# Mutating a nanobody against a DUF1488 protein

The site on this DUF1488 domain-containing protein from an unclassified Nitratireductor posed a mixed chemical problem. Its helices and loops set small and hydrophobic side chains among hydroxyls, exposed backbone and charges, so a binder had to cover nonpolar surface without stranding the polar groups beside it.

Target sequence: MMVLDFPNKARSYDRNRRCVRFLGYDGLFEVSFFVQANALVSTENGINEGELLQVFDGARGTVYDAARKVYARGRQAAYLVTAKDF

Starting nanobody (VHH): QVQLQESGGGLVQAGGSLRLSCAVSGISVSKLIMYWYRQAPGKQRELVAIIFGNGNTVYADSAKGRFTISRDNTKNTVYLQMDNLKPEDTAVYYCNAKLGPDVYWGQGTQVTVSS

All structures and mutation effects here were inferred from computational predictions, not measured. Numbering runs sequentially along each chain and follows no antibody scheme. Each step was made on the baseline, the best design up to that point, and only improvements were carried forward.

## Step 1: V103Y

The binder's V103, in CDR3, only grazed target E44. Next to the baseline, the V103Y variant was predicted to bind worse.

The tyrosine lay against target S42, T43 and E44 and hydrogen-bonded to T43. However, the binder's hydrogen bonds from Y35 to the target L40 backbone and from N54 to target T62 disappeared, which may have outweighed the gain.

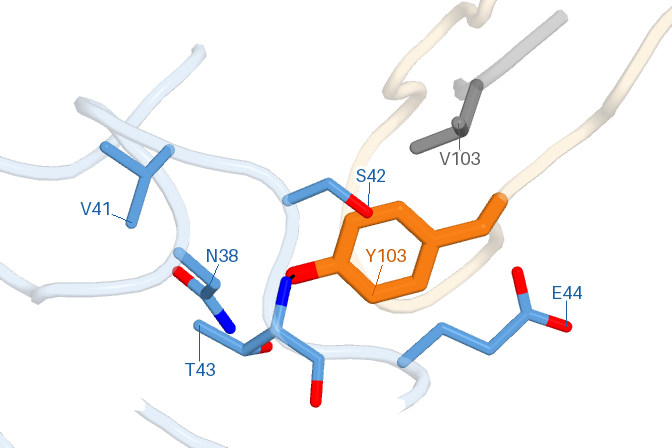
V103Y near target S42, T43 and E44, with the old side chain gray, the new one orange and target residues blue. Throughout, dashed lines are the polar contacts of just the one model drawn; the discussion ignores those that don't recur across predictions.

## Step 2: F52Y and P101K

The binder's F52, in CDR2, rested on target A59 and T62, and P101, in CDR3, on target K84. Predicted binding after F52Y and P101K was far worse than the baseline's.

The tyrosine added a hydrogen bond to the target L40 backbone, but the pose shifted and binder Y35 lost its hold on L40. K101 found no lasting partner. Either competition for L40 or repulsion from K84 could have been responsible.

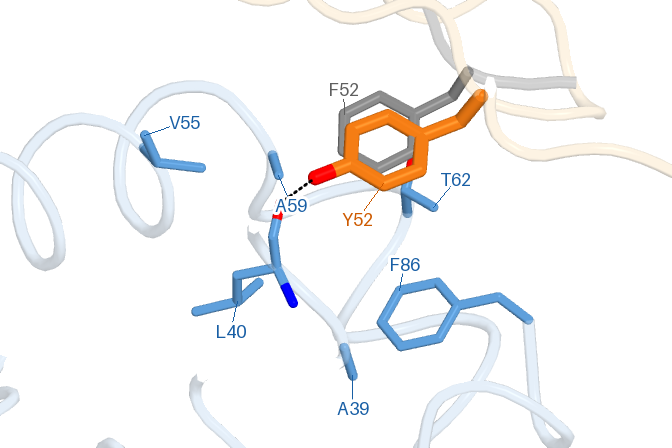
F52Y with target L40, A59, T62 and F86.

## Step 3: F52K

This mutation put lysine in place of the binder ring covering target A59 and T62. Relative to the baseline, F52K greatly weakened the predicted association.

The variant could not be placed reliably on the target. A flexible, charged chain was probably a poor cover for the methyl groups of alanine and threonine.

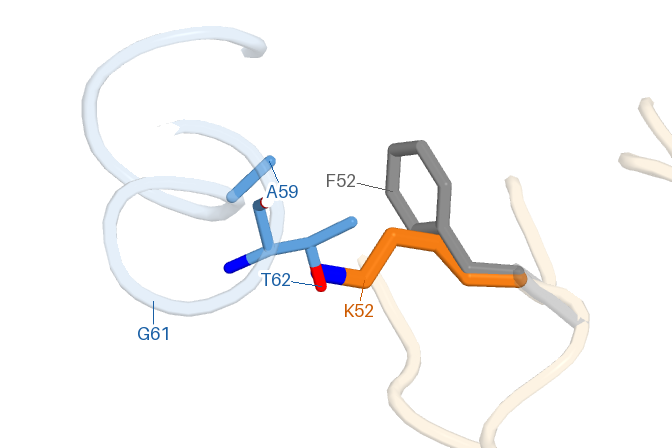
F52K, laid onto the earlier design's pose, with target A59, G61 and T62.

## Step 4: Y59R

The binder's Y59, in CDR2, hydrogen-bonded through its backbone to target Q54. Given Y59R, binding was expected to diminish.

Arginine hardly reached Q54. Binder N54 lost its bond to target T62, and binder Y35 switched from the backbone of target L40 to that of A39. Since the original bond used no side-chain atoms, the effect was probably indirect.

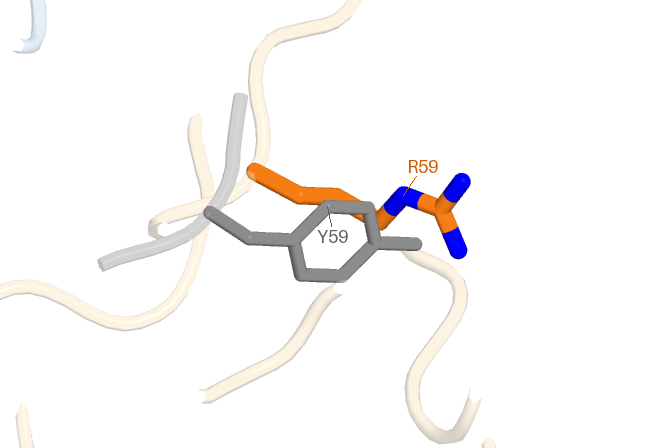
Y59R, with no target residue close enough to be drawn.

## Step 5: T57L and P101D

The binder's T57, in CDR2, brushed target G58, while P101 leaned on target K84. Compared with the baseline, the T57L/P101D variant was predicted to bind better, and it became the new baseline.

L57 remained peripheral, whereas D101 formed a salt bridge with K84. Charge pairing was the likeliest explanation, although neither mutation was tested alone.

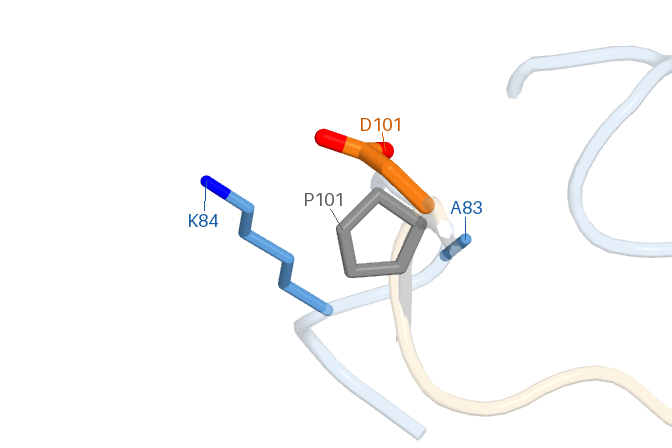
P101D with target A83 and K84.

## Step 6: Y35W, F52A and N56S

The binder's Y35, in CDR1, lay against target L40 and hydrogen-bonded to its backbone. In CDR2, F52 covered target A59 and T62, and N56 hydrogen-bonded to T62. After Y35W, F52A and N56S, computed binding fell far below the baseline's.

No dependable pose emerged. Losing a hydroxyl, removing a ring and shortening a polar side chain could each have hurt, and their effects could not be separated.

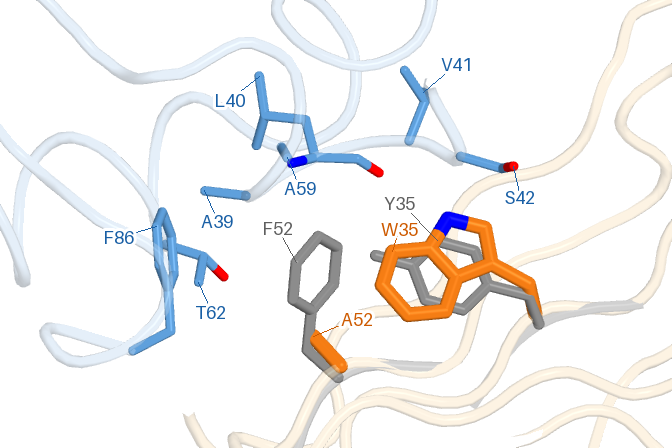
Y35W and F52A, laid onto the earlier design's pose, with target L40, A59 and T62.

## Step 7: F52L, N54H and D101M

Binder F52 sat on target A59 and T62, N54 in CDR2 hydrogen-bonded to T62, and D101 paired with target K84. Together, F52L, N54H and D101M sharply weakened the predicted association relative to the baseline.

The binder's placement was again uncertain. Methionine could not form the salt bridge, but the two changes beside T62 were equally plausible causes.

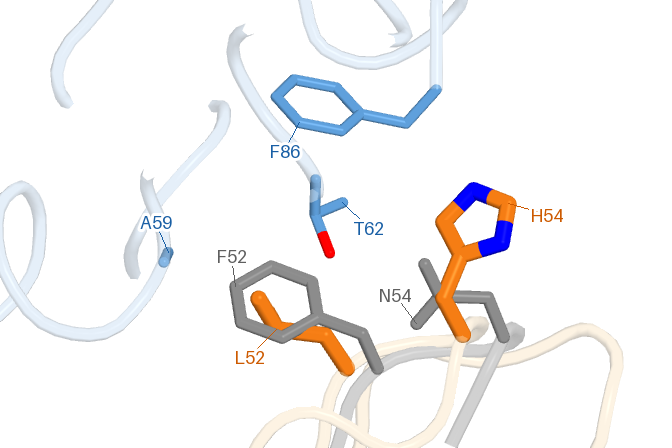
F52L and N54H with target A59, T62 and F86.

## Step 8: N56E

The binder's N56 hydrogen-bonded to target T62. With N56E, binding was expected to improve, and the variant became the baseline.

Glutamate kept a bond to T62, added bonds to the backbone of target G61 and T62, and lay along A59 and G61. Its extra reach probably let the carboxylate accept hydrogen bonds from backbone NH groups, with no positively charged partner needed.

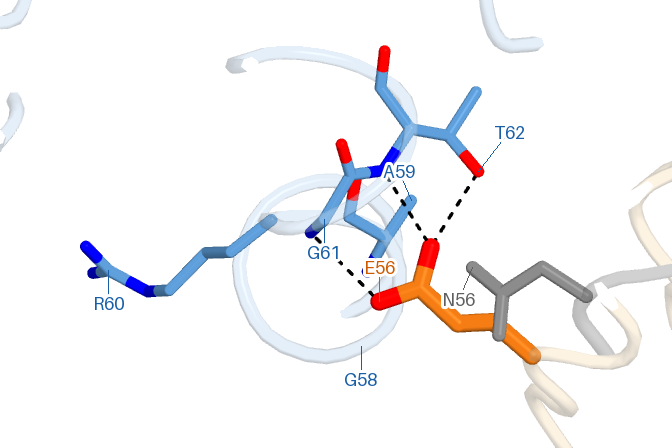
N56E with target A59, G61 and T62.

## Step 9: Y35L and N54L

Binder Y35 held target L40 by packing and a hydrogen bond, and binder N54 bonded to target T62. Next to the baseline, the Y35L/N54L variant was predicted to bind far worse.

L35 scarcely reached target L40 and V41, while L54 touched T62 without a hydrogen bond. Nonpolar contact apparently did not make up for the lost polar interactions, though this step could not divide the cost between them.

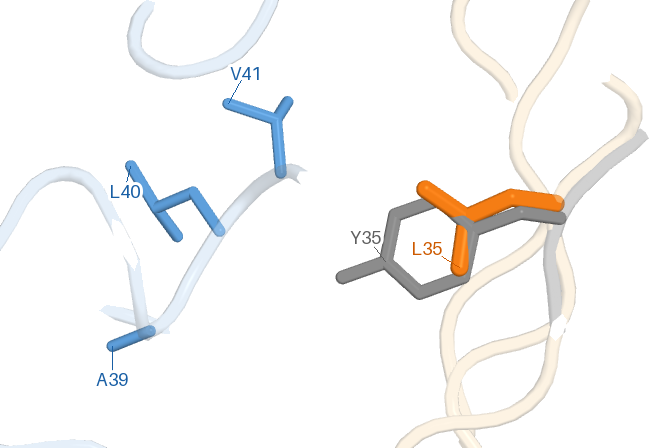
Y35L with target A39, L40 and V41.

## Step 10: Y35D, F52M and L57V

Binder Y35 engaged target L40, F52 covered target A59 and T62, and L57 skimmed target G58. Modelled binding after Y35D, F52M and L57V was much poorer than the baseline's.

D35 gave up L40 for a hydrogen bond to target S42. M52 and V57 kept their predecessors' contacts. The loss of L40 was the most visible change, but methionine may also have fitted less well than a flat ring.

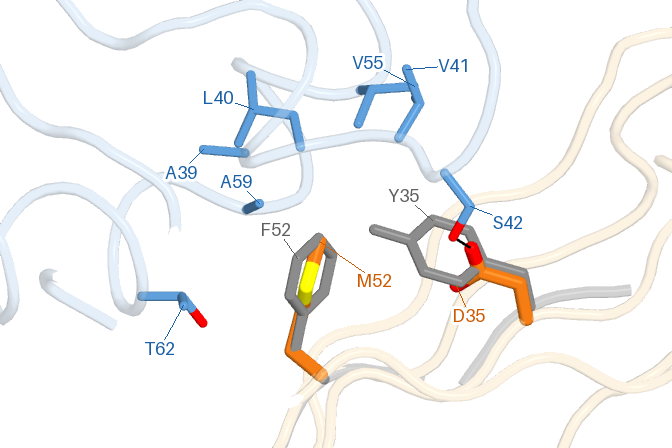
F52M and Y35D with target L40, S42, A59 and T62.

## Step 11: N54L

Here the binder's N54, hydrogen-bonded to target T62, was changed alone. Relative to the baseline, N54L greatly weakened the predicted association.

Leucine rested against T62 but could not bond to it, and more distant contacts, including the salt bridge from binder R45 to target E44, were lost. The site probably needed asparagine's compact polar amide. Because N54L alone was so costly, step 9 said little about Y35L.

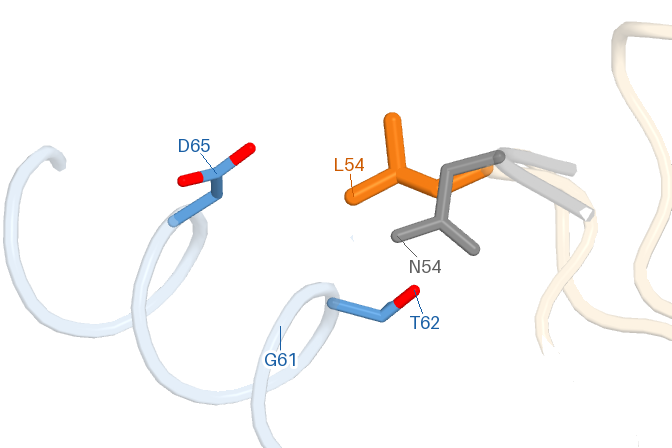
N54L with target G61, T62 and D65.

## Step 12: K31I, G53P and L99K

None of the binder's K31 (CDR1), G53 (CDR2) or L99 (CDR3) had a persistent contact with the target. Given K31I, G53P and L99K, expected binding improved, and all three entered the baseline.

I31 and P53 still made no regular contact, and K99 only grazed target F86. Binder Y35 gained target V41 and framework Q44 gained target G46, while binder R45, L47 and Y59 lost contacts. These changes did not clearly explain the result. Proline may have stiffened CDR2, but no mutation was isolated.

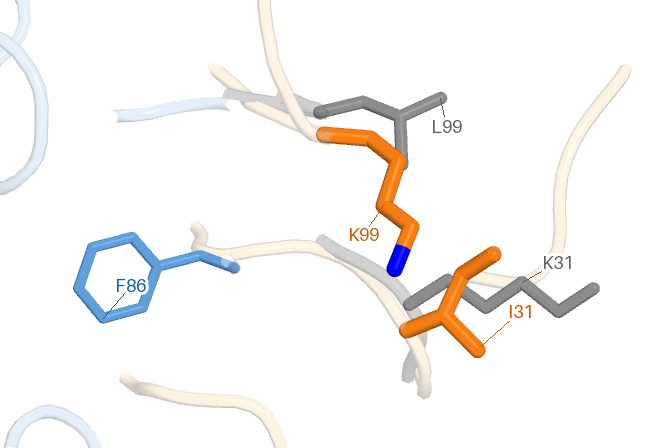
L99K and K31I with target F86.

## Step 13: K98G

The binder's K98, in CDR3, hydrogen-bonded to the backbone of target N38 and lay across A39 and S42. Against the baseline, the K98G variant was predicted to bind less well.

Glycine made no stable contact. Lysine had probably contributed both a long stem for packing and an amine for the backbone carbonyl, and glycine may also have loosened the loop.

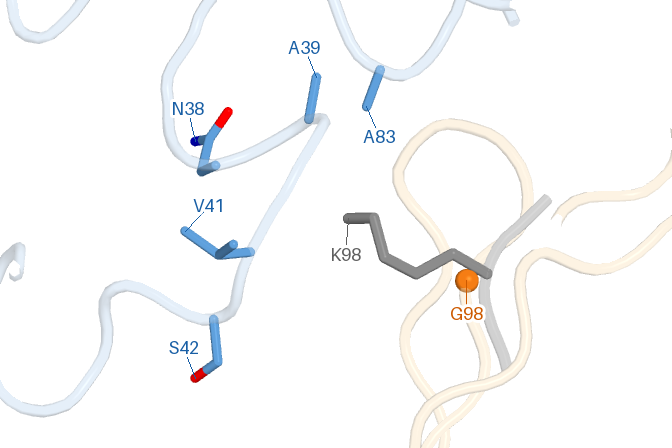
K98G with target N38, A39 and S42.

## Step 14: E56Y

The binder's E56 lay along target A59 and G61 and hydrogen-bonded to G61 and T62. Predicted binding after E56Y was far below the baseline's.

Tyrosine bonded to the backbone of target G58 and G61, but only packed against T62. Binder N54 also lost its bond to T62, and binder Y35 its bond to target L40. The bulky ring probably disturbed a polar network that glutamate had suited.

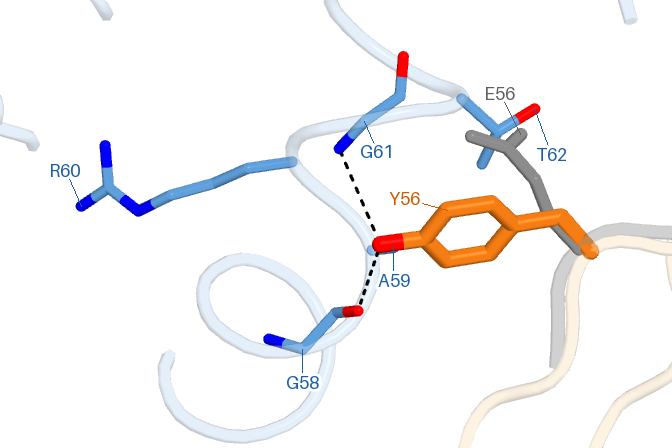
E56Y, with the old binder laid onto the new pose, near target G58, G61 and T62.

## Step 15: F52R

Arginine replaced the binder's F52, which still covered target A59 and T62. Relative to the baseline, F52R severely weakened the computed association.

No trustworthy pose was found. As with lysine, a positive charge appeared to be poorly accommodated on this largely nonpolar patch.

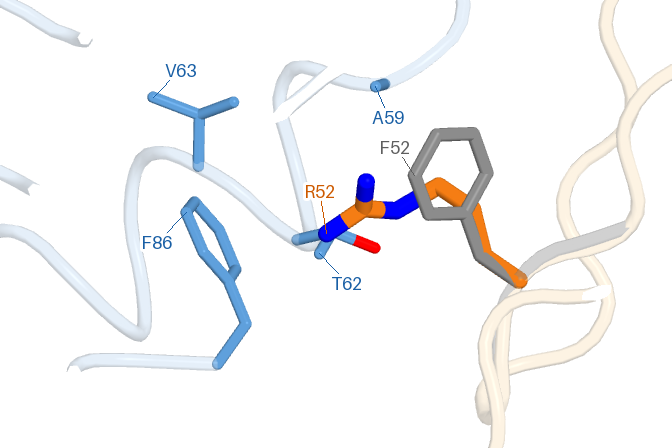
F52R, laid onto the earlier design's pose, with target A59, T62 and F86.

## Step 16: N54I and E56L

Binder N54 and E56 both hydrogen-bonded to target T62, and E56 also to the G61 backbone. With N54I and E56L, binding was expected to be greatly diminished.

The prediction did not settle on a pose. Neither new side chain could form hydrogen bonds, which probably left this part of the target without polar partners.

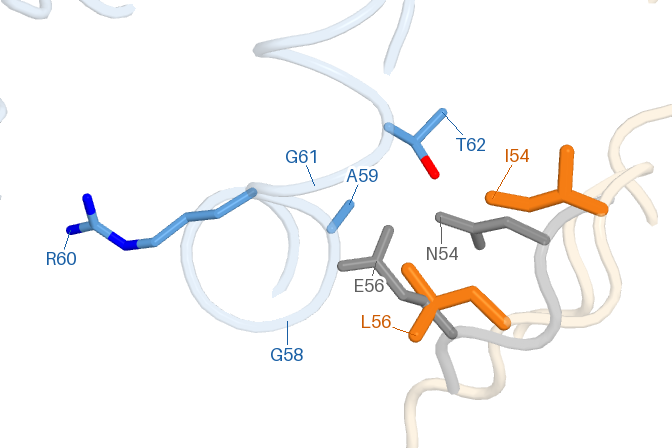
E56L and N54I with target A59, G61 and T62.

## Step 17: I50V

The binder's I50, in CDR2, pressed against target V55. Next to the baseline, the I50V variant was predicted to bind about equally well, so isoleucine stayed.

The shorter valine made only marginal contact with V55, but binder F52 now touched it and may have compensated.

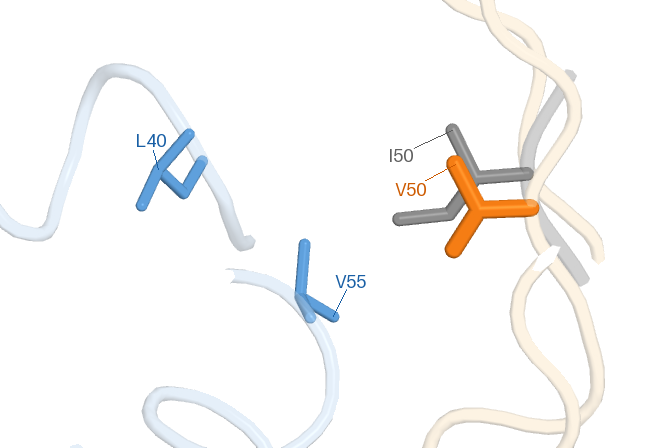
I50V with target L40 and V55.

## Step 18: G100L

The binder's G100, in CDR3, lay just within reach of target A83, K84 and F86. Modelled binding after G100L was worse than the baseline's.

Leucine packed against K84, and the framework traded its Q44 contact with target G46 for R45 and L47 contacts with target E44 and E51. That trade also accompanied the neutral I50V, so it explained little. The loop may have needed glycine's small size or flexibility.

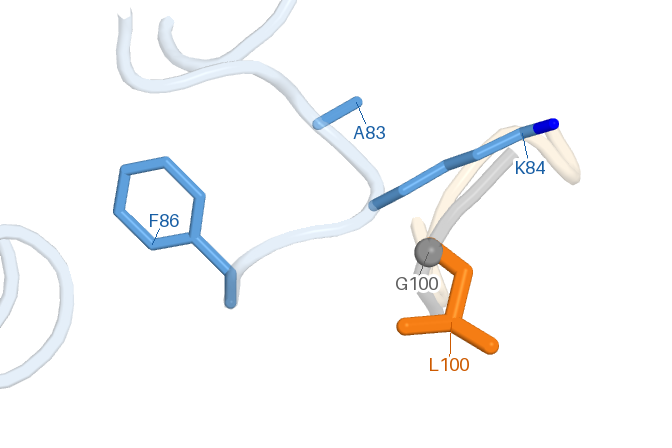
G100L with target A83, K84 and F86.

## The final design and what the target wants

The best design was that of step 12, carrying K31I, G53P, N56E, T57L, L99K and P101D. It was predicted to bind far better than the starting nanobody, with a confidently modelled interface.

Final sequence: QVQLQESGGGLVQAGGSLRLSCAVSGISVSILIMYWYRQAPGKQRELVAIIFPNGELVYADSAKGRFTISRDNTKNTVYLQMDNLKPEDTAVYYCNAKKGDDVYWGQGTQVTVSS

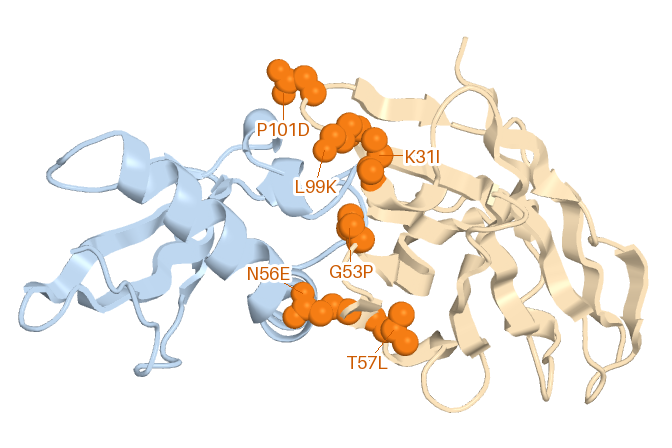
The final complex, with the target pale blue, the binder pale orange and side chains that differ from the start as orange spheres.

The predictions favored a precise arrangement of CDR2 around target A59, G61 and T62: phenylalanine at binder position 52 to cover nonpolar surface, asparagine at 54 to bond to T62, and glutamate at 56 to reach the backbone. Nearby, binder V58 and I50 covered target V55, and valine was tolerated at 50.

Along target N38 to S42, the predictions favored long side chains that both packed and bonded to backbone, namely binder K98 and Y35, although Y35 was never changed alone. An acid at binder position 101, facing target K84, was probably helpful. Framework Y37, Q44, D61 and W105 and CDR3 N96 also made contacts but went untested.

The predictions argued most strongly against positive charge at binder position 52, leucine at 54 and tyrosine at 56, and also against R59, L100 and Y103. New contacts repeatedly failed to pay off when the hydrogen bonds to target L40 and T62 were lost.